# Reading an antibody interface with a DUF1127 protein

The target is a DUF1127 domain-containing protein from Shimia litoralis, possibly a single domain of it. The binder is an antibody Fv.

Target sequence: MTSVNTATAKSEIDRLAAALTTMVDRYKKNRAVRRTLRELDALGNRELADLGLNRSSLNRVAYQAVYK

Starting design: VH: QVQLLESGGKLVKPGGSLRLSCAASGFTFSDRDMIWIRQAPGKGLEWISYIDPNGDTIIYADSLMGRFTISRDNAKNSLYLQMNSLRTEDTAVYYCARAMRLELRGRPRILIILHWGQGTLVTVSS VL: DIVMTQSPLSLPVTPGEPASISCRSSQSLLDSDGDPDSEWYLQKPGQSPQLLIYLTSIQFSGVPDRFSGSGSGTDFTLKISRVEAEDAGVYYCMQSLGGRATFGGGTKVEIK

Predicted starting complex, target first:
Amino acid sequence: MTSVNTATAKSEIDRLAAALTTMVDRYKKNRAVRRTLRELDALGNRELADLGLNRSSLNRVAYQAVYK
Amino acid sequence: QVQLLESGGKLVKPGGSLRLSCAASGFTFSDRDMIWIRQAPGKGLEWISYIDPNGDTIIYADSLMGRFTISRDNAKNSLYLQMNSLRTEDTAVYYCARAMRLELRGRPRILIILHWGQGTLVTVSS
Amino acid sequence: DIVMTQSPLSLPVTPGEPASISCRSSQSLLDSDGDPDSEWYLQKPGQSPQLLIYLTSIQFSGVPDRFSGSGSGTDFTLKISRVEAEDAGVYYCMQSLGGRATFGGGTKVEIK
């Protein structure tokens, strides 16, 4: 009884820890997307053209750079 | 198509002088930041100097100790590097490059080197 | 001056396998507004260097999707998801915070 209850509780703690790790990873990546987008939005149209970018696609580019 | 062609590299004795040129085409040269980078044989890359589109801001690596002068002639689409008091450690392939200087949060932060020339070899030897 | 330290110095890779290259700056370059960025360049044998990644993670135009960059603070990473023969060469990281560029020492990627 005690060992089974302990193993069950440890399994639940492991699942909660994995879910937290996933949420922290998503938070870090979403912060990186916002930073990347902020940097891209600061570029002038000349700079964007030099990089082969369109201002209309910057959200997609920033997301893909982080999440690809 | 962007092209950068360096020329003027040759064998020079220590203490000598040499002027490198870089001919640019395929972009609006007068609107772009330009840099010189060198690579000693079998070694890594070393940034040398920077010049902005109008020649108002010029920056040198500290290792040059005032021996090199970067300049540009926008009417001729040309970048130059005057090298004086040459030393054996100046032996390298010299690249000119088209760069983009980004000023994020109100300060110069990032150079992105978009295109590199093919390089010209300078050899400093007795 | 800021020193950019790359590891490994040499990286033999079997085609189709992943590769990872690290770059670390000698100082934290963080200001109150965020992390510094890094750029990555490839010099193929007998060629001039070419831009791969800018602003830490963005692929330059024409760079294959197998190349990715990440990092923050002092630590930056270039990854190649499946190395191809054409990826052989020397990889350089660069930082230019403060308007002065500093390259890493290079990582030679060799195809086994």

Binder residues carry H: for the heavy chain or L: for the light chain, and target residues have no prefix. Numbering is sequential along each chain rather than following an antibody scheme. Every structure and verdict here comes from computer prediction, with no experiment behind it.

The starting design sits against a largely helical surface. H:Arg32 and H:Arg98 form salt bridges with Asp50, while CDR-H3 lies along Glu39, Leu43, Glu47 and Leu51. In CDR-L1, L:Asp37 pairs with Arg35. CDR-L2 covers Thr36, Leu40, Leu51 and Ala65, and the light-chain framework reaches Lys68. This design is the first lead, and each new design is built from and compared with the current lead.

## 1. L:Leu55 and L:Phe60

L:Leu55→Lys replaces a residue resting on Glu39, and L:Phe60→Trp enlarges the ring against Leu51. The pair is predicted to be strongly deleterious and is dropped.

No reliable pose emerges. Lysine might have paired with Glu39, but burying a charge is costly, and tryptophan may crowd Leu51. Either could be responsible.

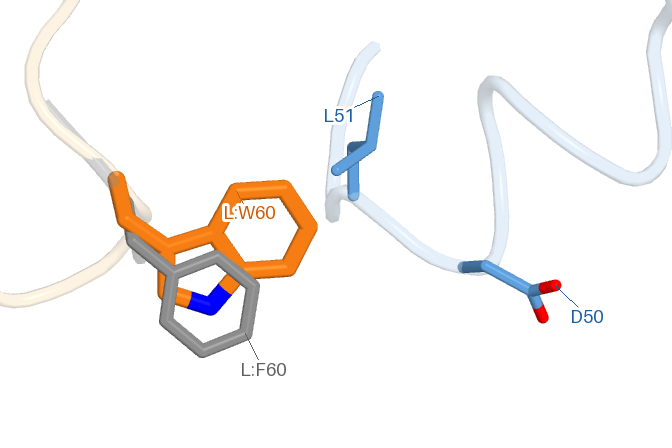
L:Phe60→Trp is overlaid on the earlier pose near Asp50 and Leu51, with the old side chain gray, the new one orange and target residues blue. Only one of the repeated predictions is pictured each time, with dashes for its possible hydrogen bonds; the text counts only contacts that most of the models share.

## 2. CDR-H3 and CDR-L2

H:Leu104→Phe alters a contact with Glu39, and L:Ile58→Thr one with Thr36 and Leu40. H:Leu114→Met and L:Thr56→Ser change residues that only graze the target, at Asp50 and Leu51 and at Arg35 respectively. The calculation strongly disfavors the set, so the lead stays.

The binder cannot be placed with confidence. A smaller, more polar residue at L:58 may cover Leu40 poorly, though this is not tested alone.

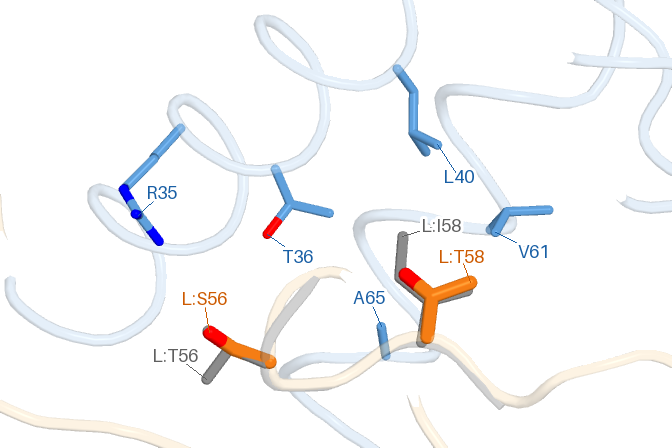
L:Ile58→Thr and L:Thr56→Ser are overlaid on the earlier pose beside Arg35, Thr36, Leu40, Val61 and Ala65.

## 3. H:Arg105 and L:Asp35

H:Arg105→Gly removes a positive charge near Arg35 and Arg38, while L:Asp35→Tyr replaces a residue that brushes Arg35. This design is predicted to be deleterious and is set aside.

The pose shifts. The tyrosine settles on Ala32, Thr36 and Val66, but L:Ile58 leaves Thr36 and Leu40, and L:Ser57 stops packing on Ala65. Losing that coverage may outweigh both the relieved repulsion and new polar contacts elsewhere.

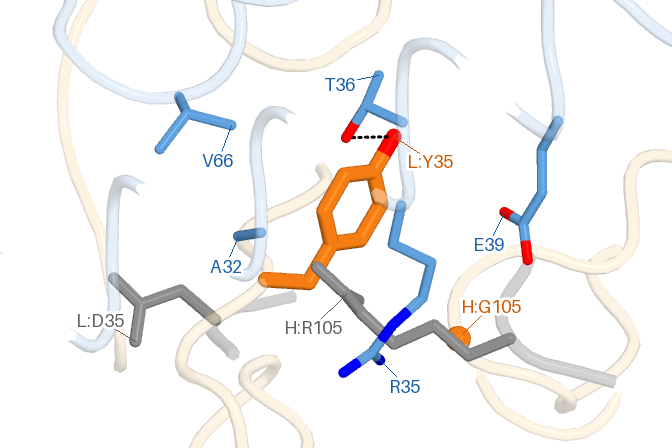
L:Asp35→Tyr and H:Arg105→Gly are shown near Ala32, Arg35, Thr36, Glu39 and Val66, with the old binder overlaid on the new pose.

## 4. CDR-H1, CDR-L1 and CDR-L2

H:Arg32→Asp reverses a charge that pairs with Asp50 and lies against Arg46. L:Asp33→Phe and L:Asp35→Glu alter glancing contacts with Arg38 and Arg35, and L:Phe60→Trp returns beside Leu51. The calculation strongly disfavors the combination, and it is discarded.

There is no dependable pose to inspect. An aspartate facing Asp50 could be repelled, but the tryptophan shared with design 1 is also a suspect.

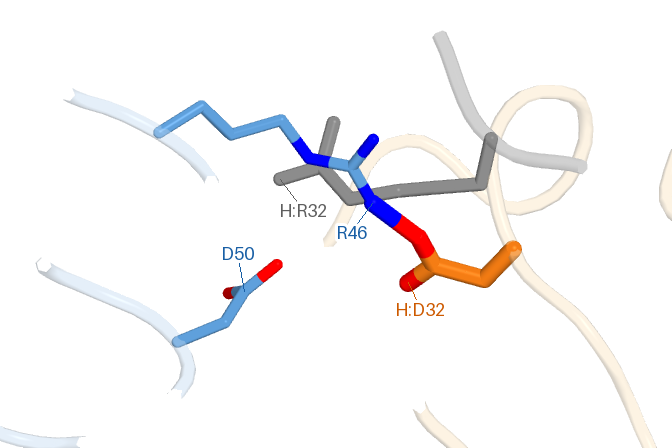
H:Arg32→Asp is shown with Arg46 and Asp50.

## 5. CDR-H3, CDR-L1 and CDR-L2

H:Arg105→Pro removes the charge near Arg35 and Arg38, and L:Asp33→Asn neutralizes a residue grazing Arg38. L:Asp37→His replaces Arg35's salt-bridge partner, while L:Ser57→Thr adds a methyl group by Ala65. Together they are predicted to be deleterious, leaving the lead unchanged.

In a shifted pose, the histidine hydrogen-bonds to Glu39 and the threonine still meets Ala65. Neither proline nor asparagine holds a steady contact. As in design 3, replacing H:Arg105 accompanies a shift, so it may help shape its loop.

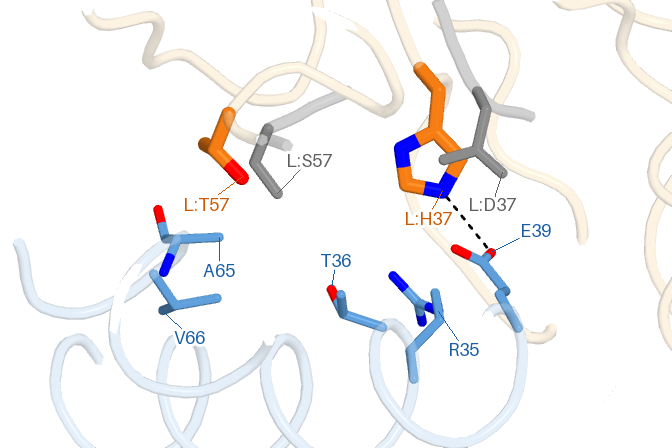
L:Ser57→Thr and L:Asp37→His are shown with Arg35, Thr36, Glu39, Ala65 and Val66.

## 6. CDR-H1, CDR-H3 and CDR-L2

H:Asp31→Ser changes a marginal contact with Arg46, and H:Leu102→Arg puts a charge against Leu43 and Glu47. L:Ile58→Tyr sets a ring by Thr36 and Leu40, while L:Phe60→Ile removes one from Leu51. The set is strongly disfavored and goes no further.

No trustworthy pose results. Tyrosine may be too bulky at L:58, but the other mutations prevent a firm conclusion.

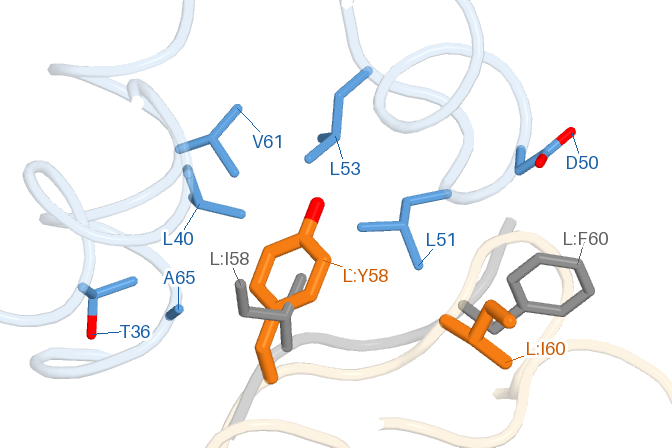
L:Ile58→Tyr and L:Phe60→Ile are shown among Thr36, Leu40, Asp50, Leu51, Leu53, Val61 and Ala65.

## 7. H:Arg32 and L:Phe60

H:Arg32→Ile replaces Asp50's partner with a nonpolar residue, and L:Phe60→Trp again enlarges the contact with Leu51. The result is predicted to be strongly deleterious, and neither is kept.

The placement is again uncertain. Isoleucine cannot hydrogen-bond to Asp50 through its side chain. Tryptophan at L:60 has now accompanied this outcome with three different sets of partners, suggesting a size limit without proving one.

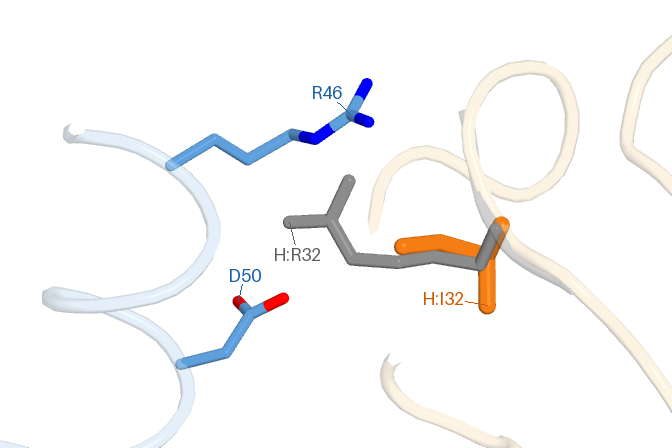
H:Arg32→Ile is overlaid on the earlier pose next to Arg46 and Asp50.

## 8. H:Arg32 and H:Leu102

H:Arg32→Tyr changes the residue beside Arg46 and Asp50, and H:Leu102→Arg the one on Leu43 and Glu47. The calculation favors this pair, which becomes the current lead.

Tyrosine packs on Asp50 and hydrogen-bonds to it, without placing a positive charge by Arg46. Arginine keeps the Leu43 contact and adds a salt bridge to Glu47, although H:Met100 no longer packs on Asp50. Better charge matching is a plausible explanation, with the credit shared. Evidently H:Leu102→Arg, also present in design 6, can be accommodated.

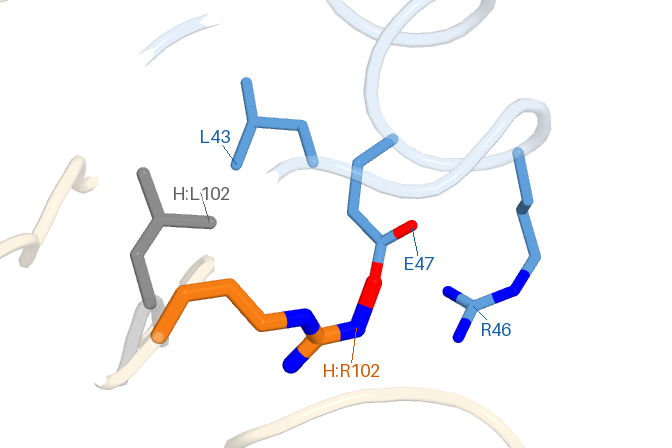
H:Leu102→Arg is shown with Leu43, Arg46 and Glu47.

## 9. CDR-L1 and CDR-L2

L:Pro36→Ser changes a residue whose backbone hydrogen-bonds to Arg35. L:Ser57→Trp adds bulk at Ala65, L:Ile58→Met alters the contact with Thr36, Leu40 and now Val61, and L:Phe60→Tyr adds a hydroxyl by Leu51. The combination is predicted to be beneficial, and all four pass into the current lead.

Tryptophan spreads across Ala32, Ala65 and Val66, while methionine and tyrosine preserve their predecessors' contacts. Serine only skims Arg35, but Arg31 gains backbone hydrogen bonds with L:Asp33 and L:Gly34 and a salt bridge with L:Asp35. Broader nonpolar coverage and a resettled CDR-L1 may both contribute.

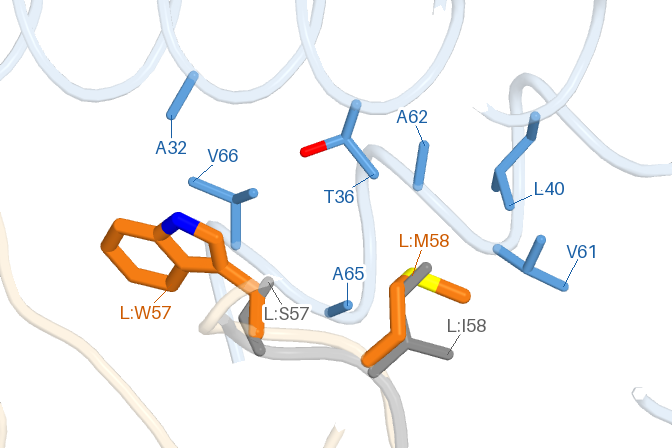
L:Ile58→Met and L:Ser57→Trp are shown against Ala32, Thr36, Leu40, Val61, Ala62, Ala65 and Val66.

## 10. L:Leu55 and L:Tyr60

L:Leu55→Phe enlarges a residue that now only grazes Arg35, Glu39 and Leu40. L:Tyr60→Asn takes the ring off Leu51. The pair is predicted to be neutral and is not adopted.

Phenylalanine packs on Glu39, Leu40 and Leu43, whereas asparagine hardly reaches Leu51, and the backbone bonds to Arg31 disappear. Gains and losses may cancel. A ring at L:60 is not indispensable in this setting.

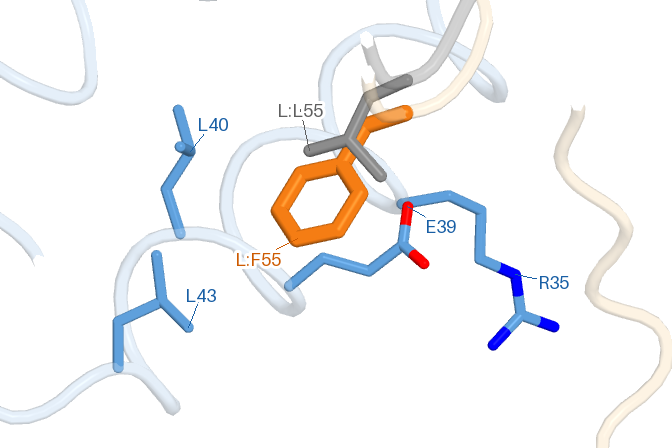
L:Leu55→Phe is shown with Arg35, Glu39, Leu40 and Leu43.

## 11. CDR-H3, CDR-L1 and CDR-L2

H:Met100→Phe changes the residue on Leu43, Glu47 and Leu51. H:Arg102→Leu reverts one now packing only on Leu43. L:Ser36→Ile alters a faint contact with Arg35, and L:Trp57→Ser removes the ring from Ala32, Ala65 and Val66. The calculation strongly disfavors this design, so the lead holds.

Both heavy-chain positions keep their partners, but the pose moves. L:Ser57 hydrogen-bonds to Gln64, the L:Ile36 backbone bonds to Lys68, and the backbone bonds to Arg31 are lost. Removing the tryptophan plausibly unseats the light chain, although that mutation is not isolated.

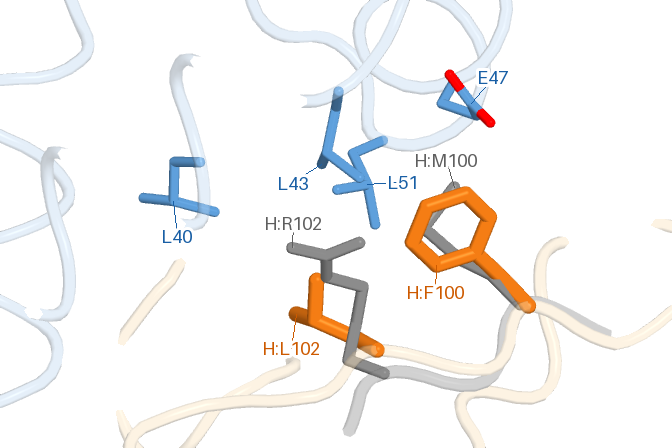
H:Met100→Phe and H:Arg102→Leu are shown by Leu40, Leu43, Glu47 and Leu51, with the old binder overlaid on the new pose.

## 12. CDR-H3 and CDR-L1

H:Arg98→Gln neutralizes a salt-bridge partner of Asp50, and H:Ile110→Ser shrinks a residue skimming Arg35 and Glu39. L:Asp33→Asn changes one whose backbone bonds to Arg31. L:Asp35→Tyr removes the charge paired with Arg31, Arg35 and Arg38. The calculation is essentially indifferent, and the lead is retained.

The glutamine and serine make no lasting contact, and asparagine just brushes Arg35. Tyrosine packs on Arg35, Arg38 and Glu39, perhaps offsetting the lost salt bridges. Exposed ion pairs often contribute little because water competes for both partners.

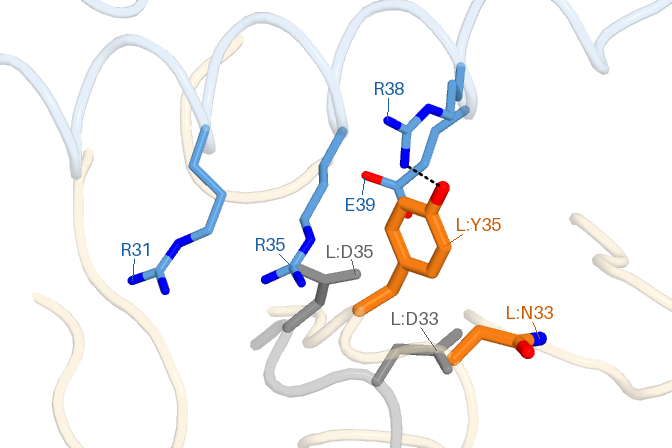
L:Asp35→Tyr and L:Asp33→Asn are shown with Arg31, Arg35, Arg38 and Glu39.

## 13. L:Asp35 and L:Ser61

L:Asp35→Asn removes the charge facing those same arginines, and L:Ser61→Asn changes a slight contact with Leu51 and Gly52. These mutations are predicted to be neutral and are left behind.

L:Asn35 packs on Glu39, while L:Asn61 remains peripheral. With design 12, this suggests that the salt bridges at L:35 are dispensable.

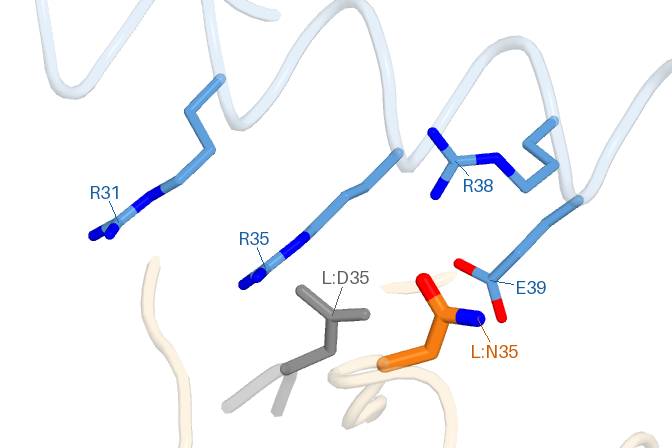
L:Asp35→Asn is shown beside Arg31, Arg35, Arg38 and Glu39.

## 14. Three loops and the framework

H:Tyr32→Arg restores the original residue at Arg46 and Asp50, and H:Arg102→Tyr puts a ring on Leu43. L:Asp35→Glu lengthens the acid facing the arginines, while L:Tyr54→His changes a framework contact with Leu51. This set is predicted to be strongly deleterious and is rejected.

Packing on Leu43 and Leu51 persists. H:Arg32 pairs with Asp50 but sits near Arg46. L:Glu35 pairs with Arg38 but approaches Glu39, and the backbone bonds to Arg31 vanish. Like-charge repulsion may contribute, though the contacts do not fully explain so large a decline.

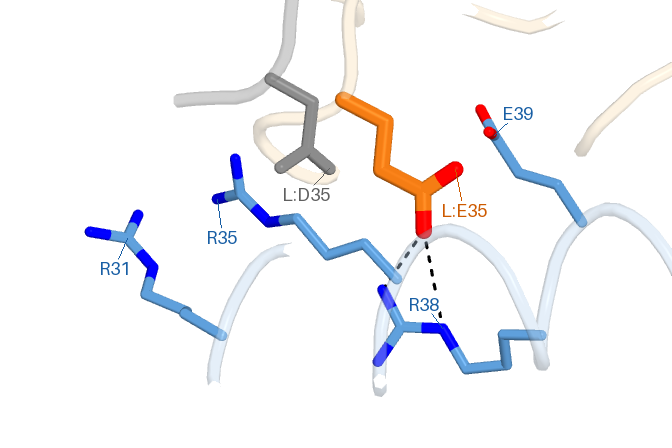
L:Asp35→Glu is shown among Arg31, Arg35, Arg38 and Glu39.

## 15. H:Tyr32 and L:Ser61

H:Tyr32→Lys replaces the ring that packs on Arg46 and hydrogen-bonds to Asp50. L:Ser61→Val adds nonpolar bulk where serine grazes Leu51 and Gly52. The predicted effect is neutral, so the lead stands.

Lysine makes only slight contact with Asp50, while valine packs on Leu51 and Gly52 and may compensate. Positive charge at H:32 is therefore not always costly.

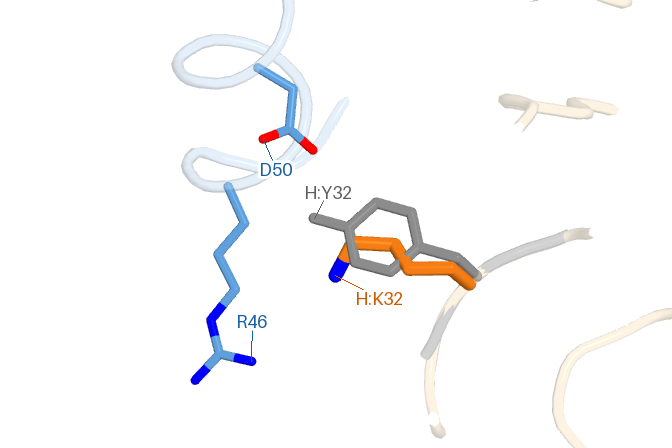
H:Tyr32→Lys is shown with Arg46 and Asp50.

## 16. L:Asp37 and L:Gln59

L:Asp37→Arg reverses the charge paired with Arg35, and L:Gln59→Leu changes a residue at the edge of Lys68. The calculation neither favors nor disfavors the pair, and it is not kept.

The arginine forms a salt bridge with Glu39 but lies near Arg35, and L:Asp35 loses its bridges to Arg31 and Arg38. Leucine stays peripheral. With opposite charges adjacent on the target, reversal seems merely to exchange partners.

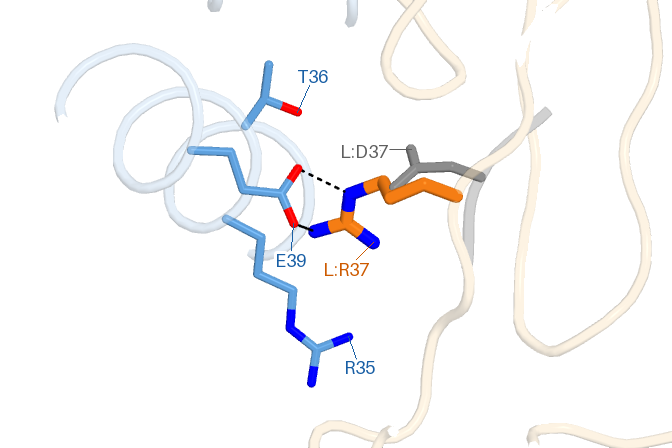
L:Asp37→Arg is shown with Arg35, Thr36 and Glu39.

## What this target wants from a binder

Design 9 is the best overall, strongly favored over the start and with a confidently predicted interface. It carries H:Arg32→Tyr, H:Leu102→Arg, L:Pro36→Ser, L:Ser57→Trp, L:Ile58→Met and L:Phe60→Tyr.

Final design: VH: QVQLLESGGKLVKPGGSLRLSCAASGFTFSDYDMIWIRQAPGKGLEWISYIDPNGDTIIYADSLMGRFTISRDNAKNSLYLQMNSLRTEDTAVYYCARAMRRELRGRPRILIILHWGQGTLVTVSS VL: DIVMTQSPLSLPVTPGEPASISCRSSQSLLDSDGDSDSEWYLQKPGQSPQLLIYLTWMQYSGVPDRFSGSGSGTDFTLKISRVEAEDAGVYYCMQSLGGRATFGGGTKVEIK

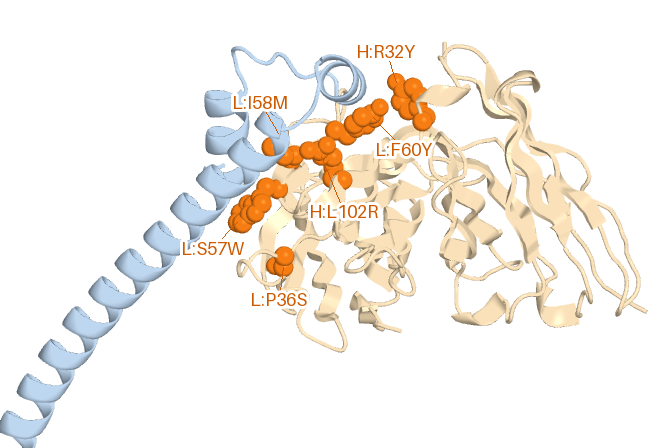
The whole final complex is shown with the target pale blue, the binder pale orange and side chains differing from the start as orange spheres.

The predictions favor broad nonpolar coverage from CDR-L2: a large aromatic at L:57 over Ala32, Ala65 and Val66, and a flexible hydrophobic residue at L:58 against Thr36, Leu40 and Val61. Leu51 is covered by L:Tyr54, L:Tyr60 and H:Met100. In the heavy chain, they favor tyrosine at H:32, hydrogen-bonding to Asp50, together with arginine at H:102 against Leu43. That arginine's bridge to Glu47 does not persist in the final model. Because the mutations came in groups, these individual roles are inferences.

CDR-L1 meets Arg31, Arg35 and Arg38 with acidic side chains, yet the calculation tolerates neutral residues at L:35, charge reversal at L:37 and loss of the H:Arg98 salt bridge. It disfavors every design tried with tryptophan at L:60, lysine at L:55, threonine or tyrosine at L:58, glutamate at L:35, or a replacement for H:Arg105, as well as the one that removes L:Trp57. None of these is tested alone, but they are the changes the predictions suggest avoiding.